# Substitutions in a minibinder against an Acb2/Tad1 hairpin domain-containing protein

The target is an Acb2/Tad1 hairpin domain-containing protein from Gammaproteobacteria.

Target sequence: MTRGEYNEYQGWQIPENENPSDPGYLIEYKDGGKANHPDHKGYISWSPKDVFEHSYQPDCVQNVVFGSEIHTDDNGVTANHNETVKTPEGEQLLEPGHFYDVLAGDQLIPIQFQLGPVKEVGVNGVTSEALLAIVLHRLRVLNAKFPCRENSLAITNLEQGLMWLEQRTRNRQKRGVEGLNIA

Starting binder: MSLVKRVVAHAAEAAGLTPSQAVRIREFLKPSLDGLDDGGYDVEFKSAVLNREENRVTIVFRPRRRPPQ

Computed backbone of the complex, before any changes:
Amino acid sequence: MTRGEYNEYQGWQIPENENPSDPGYLIEYKDGGKANHPDHKGYISWSPKDVFEHSYQPDCVQNVVFGSEIHTDDNGVTANHNETVKTPEGEQLLEPGHFYDVLAGDQLIPIQFQLGPVKEVGVNGVTSEALLAIVLHRLRVLNAKFPCRENSLAITNLEQGLMWLEQRTRNRQKRGVEGLNIA
Amino acid sequence: MSLVKRVVAHAAEAAGLTPSQAVRIREFLKPSLDGLDDGGYDVEFKSAVLNREENRVTIVFRPRRRPPQ
Repeated sequence: MTRGEYNEYQGWQIPENENPSDPGYLIEYKDGGKANHPDHKGYISWSPKDVFEHSYQPDCVQNVVFGSEIHTDDNGVTANHNETVKTPEGEQLLEPGHFYDVLAGDQLIPIQFQLGPVKEVGVNGVTSEALLAIVLHRLRVLNAKFPCRENSLAITNLEQGLMWLEQRTRNRQKRGVEGLNIA
Repeated sequence: MSLVKRVVAHAAEAAGLTPSQAVRIREFLKPSLDGLDDGGYDVEFKSAVLNREENRVTIVFRPRRRPPQ
């Protein structure tokens, strides 16, 4: 409704200093005082299009589901397990044990594990073995530089853990089931 | 301060979020709020409420087009 259309609707003459072609909106105040037009229960006015559109935007509602905090240290370095992700279709569940965030200061380091059998979907994520190898390499470098009993014991135990995962892979290869979703 | 930093600061204060929760909502909201900022919008922060049982925060804000300068 233009300014001129509103003035005609009210039965008024448009002031000489107003442009009757200005675009705008008829506004009715539900809780306003005295009605000022017989076809409206509330007080009505006219607002320029740019003023109304600047002032009247719908609320945006955002729902954020937090992952589960699985570890945090004294410096706030935090490992999180993510349970959901937001998509255009809405919030969807993630496969448990596959999606993590490591938060360190202002950094967010996402970690995605292989989702689905490699022979069916190809390689799409990391493995427990790859991450163990990184941790072992780091601990070996640091322990060579600054030897300590706790680091040496951690290295030995993690080496044994990696050995068992590799043995599981060899056993599955012998049965012809590695890379398949078969026990 | 960017729109995303302002909204996150208000939401963290209103809902009592941890620093790690604040980082998570910053990363979630950043694409949308940077888009509004680049498009010439400001936002009015309305509320943030943490549901502890569902581990979910609901954040409400209203976009407002910036006036011309």

All structures and outcomes here are computed predictions, and none has been tested experimentally.

## Valine 60 to phenylalanine

Changing the binder's valine 60 to phenylalanine is expected to reduce affinity. Val60 sits in the binder's second strand, against target Asp59 and Val61. With phenylalanine there, the binder cannot be placed reliably on the target, perhaps because the ring needs more room than this spot offers. The starting design remains the parent.

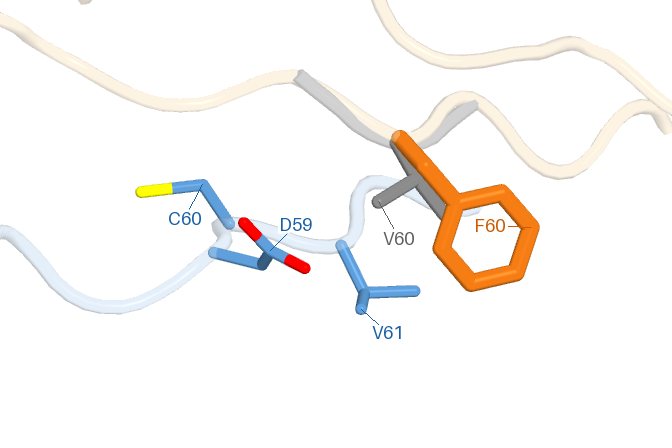
Valine 60 to phenylalanine, with the old side chain in gray, the new one in orange, and target Asp59, Cys60 and Val61 in blue. Each close-up shows one of several predicted models, with close polar atoms joined by dashes; the discussion ignores those that don't recur across predictions.

## Arginine 24 to threonine

In the binder's second helix, arginine 24 to threonine is predicted to boost binding. Both side chains touch target Phe66, so the contacts alone don't explain the gain. A short, uncharged residue may sit more comfortably beside that aromatic ring than a long, charged one. This variant becomes the parent.

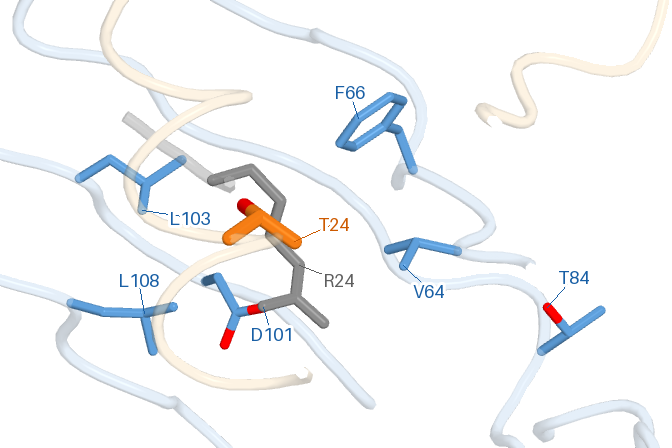
Arginine 24 to threonine, with target residues including Val64, Phe66, Leu103 and Leu108.

## Valine 57 to phenylalanine

Valine 57 to phenylalanine, in the second strand, is predicted to diminish binding. Val57 pairs its backbone with target Val64 through hydrogen bonding, while its side chain meets Val64 and Phe66. The variant yields no dependable bound structure. Valine favors strand geometry, and a bulky ring could be hard to accommodate where the two strands join. Val57 stays.

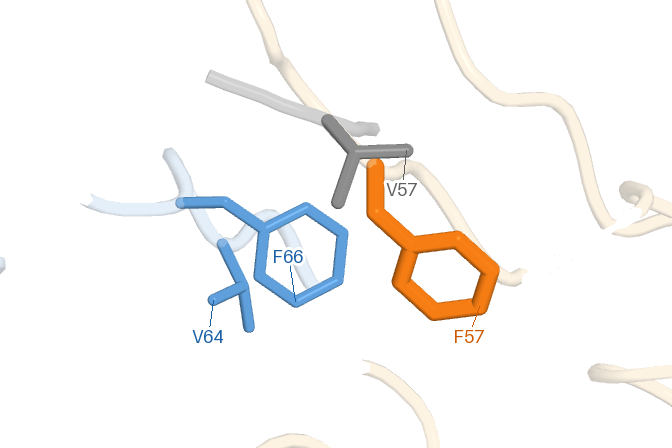
Valine 57 to phenylalanine beside target Val64 and Phe66.

## Arginine 62 to phenylalanine

Farther along that strand, arginine 62 to phenylalanine is expected to reduce affinity. Arg62 forms a salt bridge with target Asp59. Phenylalanine instead rests against target Cys60, and binder Pro63 loses its own contact with that cysteine. The new nonpolar contact apparently does not repay those losses, and the parent is kept.

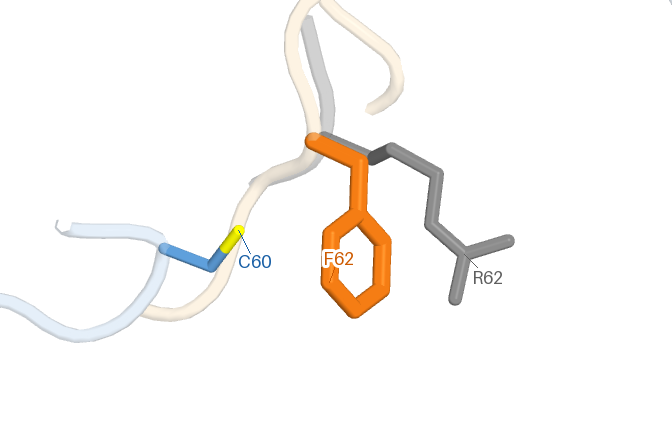
Arginine 62 to phenylalanine near target Cys60, with the old binder overlaid on the new pose.

## Arginine 26 to glutamate and glutamate 44 to aspartate

Together, arginine 26 to glutamate and glutamate 44 to aspartate are predicted to diminish binding sharply. Arg26, in the second helix, makes a salt bridge with target Asp106 and hydrogen bonds to its backbone. Glu44, in the first strand, has no consistent target contact. The variant's placement is uncertain. Repulsion between Glu26 and Asp106 is a plausible cause, although neither substitution is tested alone. Both are dropped.

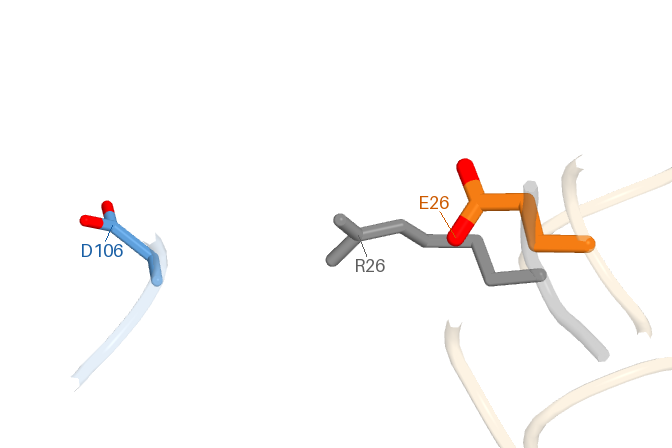
Arginine 26 to glutamate next to target Asp106.

## Arginine 62 to methionine and proline 63 to leucine

Combining arginine 62 to methionine with proline 63 to leucine is expected to reduce affinity greatly. In the parent, Arg62 pairs with target Asp59 and Pro63 lies against target Gln57 and Cys60, whereas the variant gives no trustworthy complex. Methionine, like phenylalanine, cannot form the salt bridge, and removing proline may also loosen the end of the strand. The two effects cannot be separated, and the parent stands.

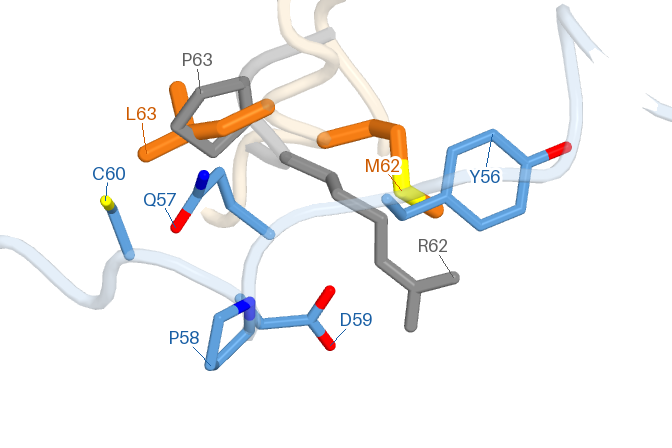
Arginine 62 to methionine and proline 63 to leucine, overlaid on the parent's pose, with target Tyr56 through Cys60.

## Isoleucine 25 to valine

Shortening isoleucine 25 to valine is expected to enhance affinity. This second-helix position touches target Val64 and Phe66 both before and after. Since the partners are the same, the reason is unclear, but a slightly smaller hydrophobic side chain might let the helix settle more easily. Val25 is carried forward.

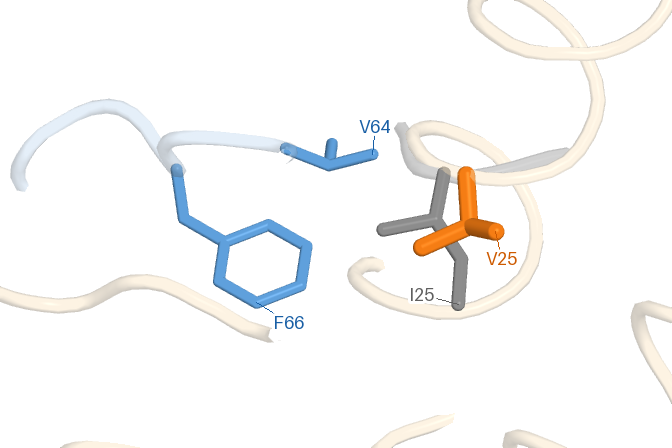
Isoleucine 25 to valine with target Val64 and Phe66.

## Valine 60 to threonine and proline 67 to glutamate

With valine 60 to threonine and proline 67 to glutamate, predicted binding is essentially unchanged. Thr60 keeps the contact with target Asp59 but loses the one with Val61. Binder position 67 lies in a loop and has no lasting target contact as either residue. Threonine is close to valine in size and branching, which may be why it seems tolerated where phenylalanine is not. Neither substitution is adopted.

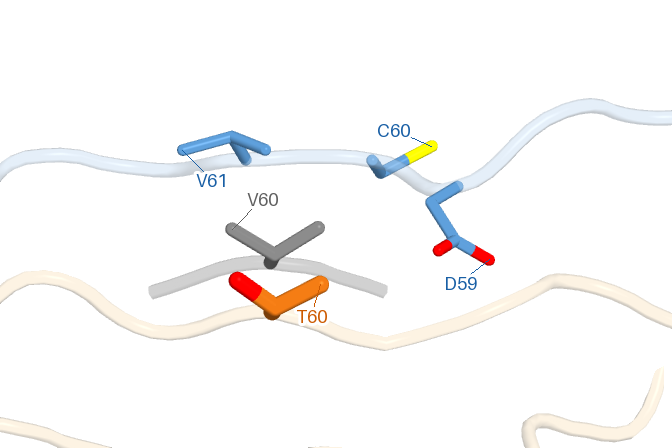
Valine 60 to threonine alongside target Asp59, Cys60 and Val61.

## Tyrosine 41 to serine

Tyrosine 41 to serine is predicted to diminish binding severely. From the binder's first strand, Tyr41 reaches target Gln57, and with serine no bound arrangement is modelled with confidence. Serine is probably too short to make that contact, and losing the ring could also weaken the binder's own packing. The parent keeps Tyr41.

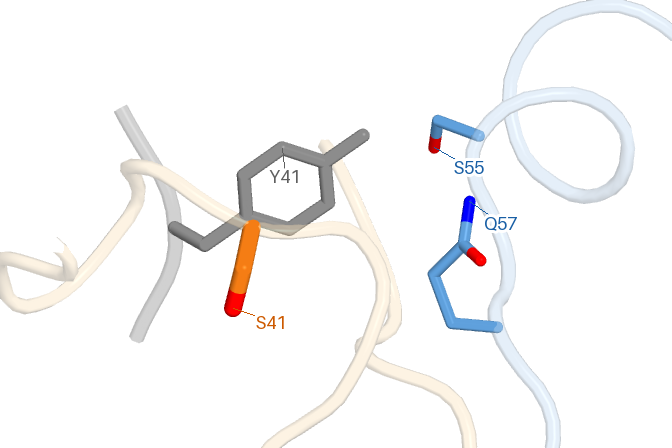
Tyrosine 41 to serine, overlaid on the parent's pose, with target Ser55 and Gln57.

## Glutamate 27 to histidine

Back in the second helix, glutamate 27 to histidine is predicted to boost binding. Glu27 leans on target Leu108. Histidine preserves that contact and adds a hydrogen bond to the backbone of target Asp106. The new bond likely helps, as may removing a negative charge near that aspartate. This variant is the new parent.

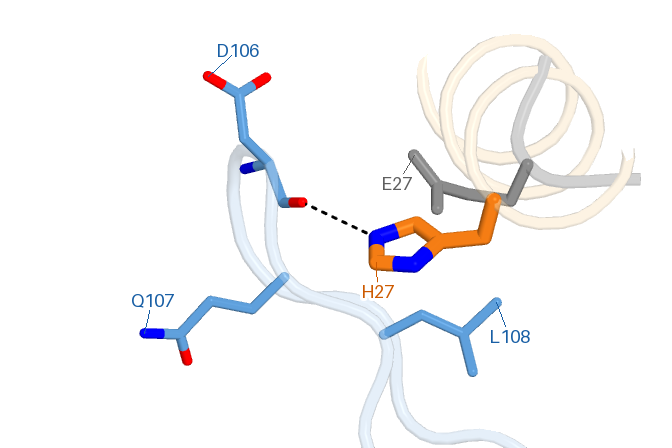
Glutamate 27 to histidine with target Asp106, Gln107 and Leu108.

## Glutamine 21 to tryptophan

Changing glutamine 21 to tryptophan is expected to reduce affinity substantially. Either residue touches target Phe66 from the second helix, but the surrounding contacts shift. Binder Ser20 gains target Thr78, and binder Phe28 gains target Gln62. Meanwhile, binder Val23 and Leu50 lose target Leu103 and Phe66 respectively, and binder Asn55 loses its hydrogen bond to the backbone of target Gly67. This suggests that the large indole displaces its neighbors around Phe66. Gln21 stays.

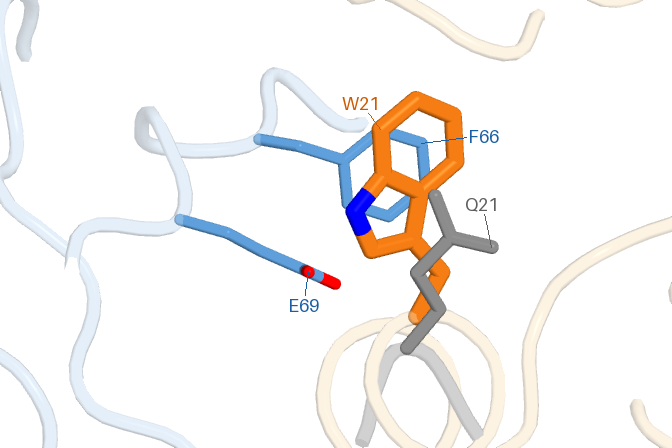
Glutamine 21 to tryptophan near target Phe66 and Glu69.

## Serine 20 to valine and phenylalanine 28 to aspartate

Serine 20 to valine and phenylalanine 28 to aspartate, both in the second helix, are jointly expected to enhance affinity. Ser20 only grazes target Thr78 and Leu103, while Val20 sits firmly against both. Asp28 retains phenylalanine's contact with target Val64, and binder Leu29 now reaches Val64 too. Better nonpolar contact at position 20 or less bulk at position 28 could be responsible, so neither gets individual credit. Both pass into the parent.

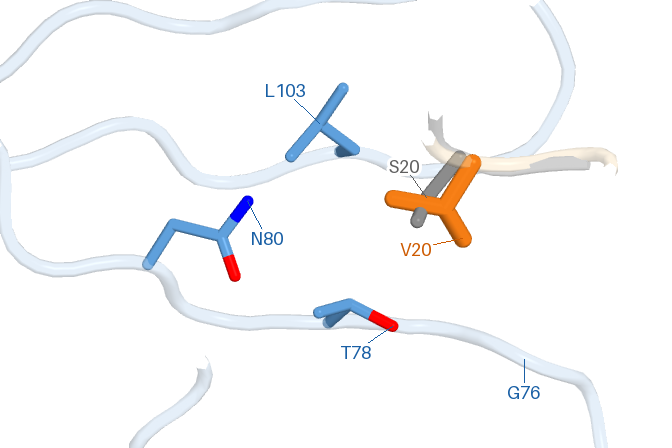
Serine 20 to valine among target Gly76, Thr78, Asn80 and Leu103.

## Valine 23 to glutamate

Valine 23 to glutamate is predicted to diminish binding markedly. Both residues contact target Leu103 and Asp106 from the second helix, but in the variant binder Val20 loses target Thr78. A carboxylate is probably a poor match for a site between a leucine and another acid. The parent is unchanged.

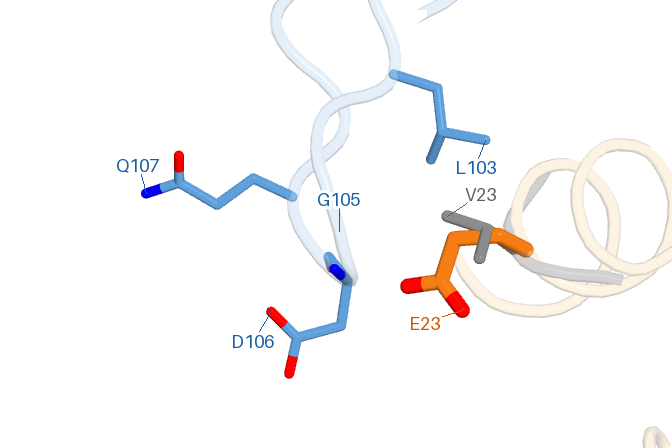
Valine 23 to glutamate with target Leu103, Gly105, Asp106 and Gln107.

## Valine 20 to histidine

Switching valine 20 to histidine is expected to reduce affinity. His20 maintains valine's contacts with target Thr78 and Leu103 and adds a hydrogen bond to target Glu69, yet binder Val23 loses Leu103. The larger, more polar ring may disturb the neighboring packing by more than the hydrogen bond is worth. Val20 is retained.

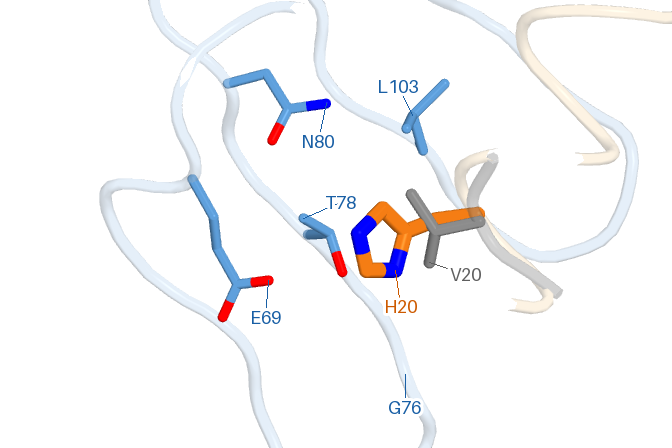
Valine 20 to histidine, with target residues including Glu69, Thr78 and Leu103.

## Valine 57 to tyrosine

At the paired strand, valine 57 to tyrosine is predicted to diminish binding greatly. Tyr57 keeps the backbone pairing with target Val64 and the contact with Phe66, and now presses against Val64 as well. Binder Ile59 gains target Gln62, but binder Leu29 and Arg56 lose target Val64 and Asn63 respectively. Taken with the phenylalanine result, this suggests that an aromatic ring crowds the site. The variant is set aside.

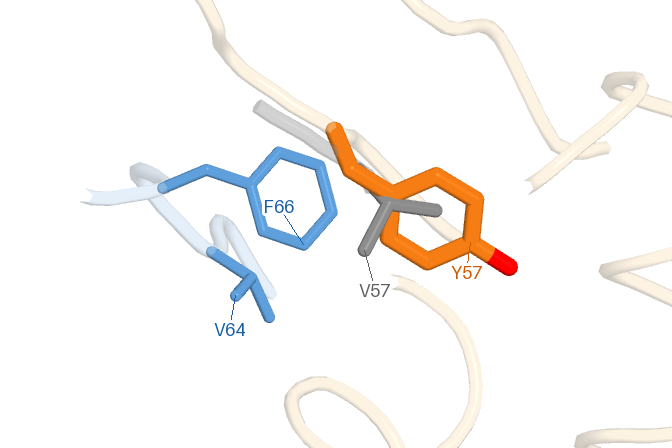
Valine 57 to tyrosine beside target Val64 and Phe66.

## Valine 20 to phenylalanine and arginine 56 to serine

Pairing valine 20 to phenylalanine with arginine 56 to serine is expected to reduce affinity steeply. Phe20 reaches target Asn80 in addition to Thr78 and Leu103. In the second strand, Arg56 lies along target Asn63 and Val65 and forms a salt bridge with Glu91. Ser56 still touches Val65 and hydrogen bonds to Asn63, but the bridge is gone. Binder Val57 gains a backbone hydrogen bond to Asn63, while binder Val23 loses target Asp106. The missing charge pair, the bulk at position 20, or both may be the cause. Neither substitution is kept.

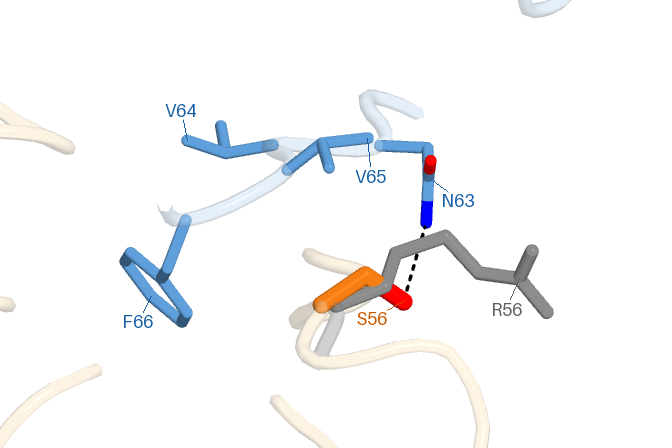
Arginine 56 to serine with target Asn63 through Phe66, with the old binder overlaid on the new pose.

## What this target wants from a binder

The best design in the series carries serine 20 to valine, arginine 24 to threonine, isoleucine 25 to valine, glutamate 27 to histidine and phenylalanine 28 to aspartate. Its predicted binding is far better than that of the start.

Final binder: MSLVKRVVAHAAEAAGLTPVQAVTVRHDLKPSLDGLDDGGYDVEFKSAVLNREENRVTIVFRPRRRPPQ

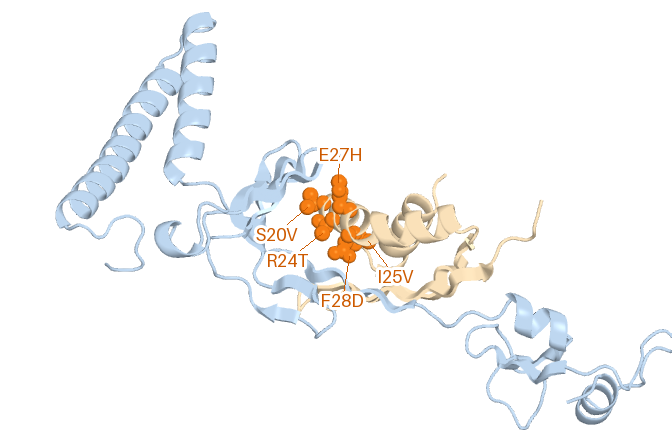
The whole final complex, with the target in pale blue, the binder in pale orange, and side chains that differ from the start as orange spheres.

The predictions favor a binder strand whose Asn55, Val57, Ile59 and Phe61 pair backbones with target Phe66, Val64, Gln62 and Cys60. Compact, branched side chains suit binder positions 57 and 60. Arginines at 56 and 62 supply salt bridges to target Glu91 and Asp59, though only Arg62 is tested alone.

On the second helix, the predictions favor modest, uncharged side chains: Val20 and Val23 against target Leu103, and Thr24 and Val25 against target Phe66, which binder Leu17, Gln21 and Leu50 also surround. Near target Asp106, they favor hydrogen bond donors for its backbone, here Arg26 and His27.

The changes to avoid, by these predictions, are aromatic rings at binder positions 21, 57, 60 and 62, large residues at 20, an acid at 23 and probably at 26, and trimming Tyr41 to serine. An added contact tends not to improve predicted binding when neighboring residues lose theirs.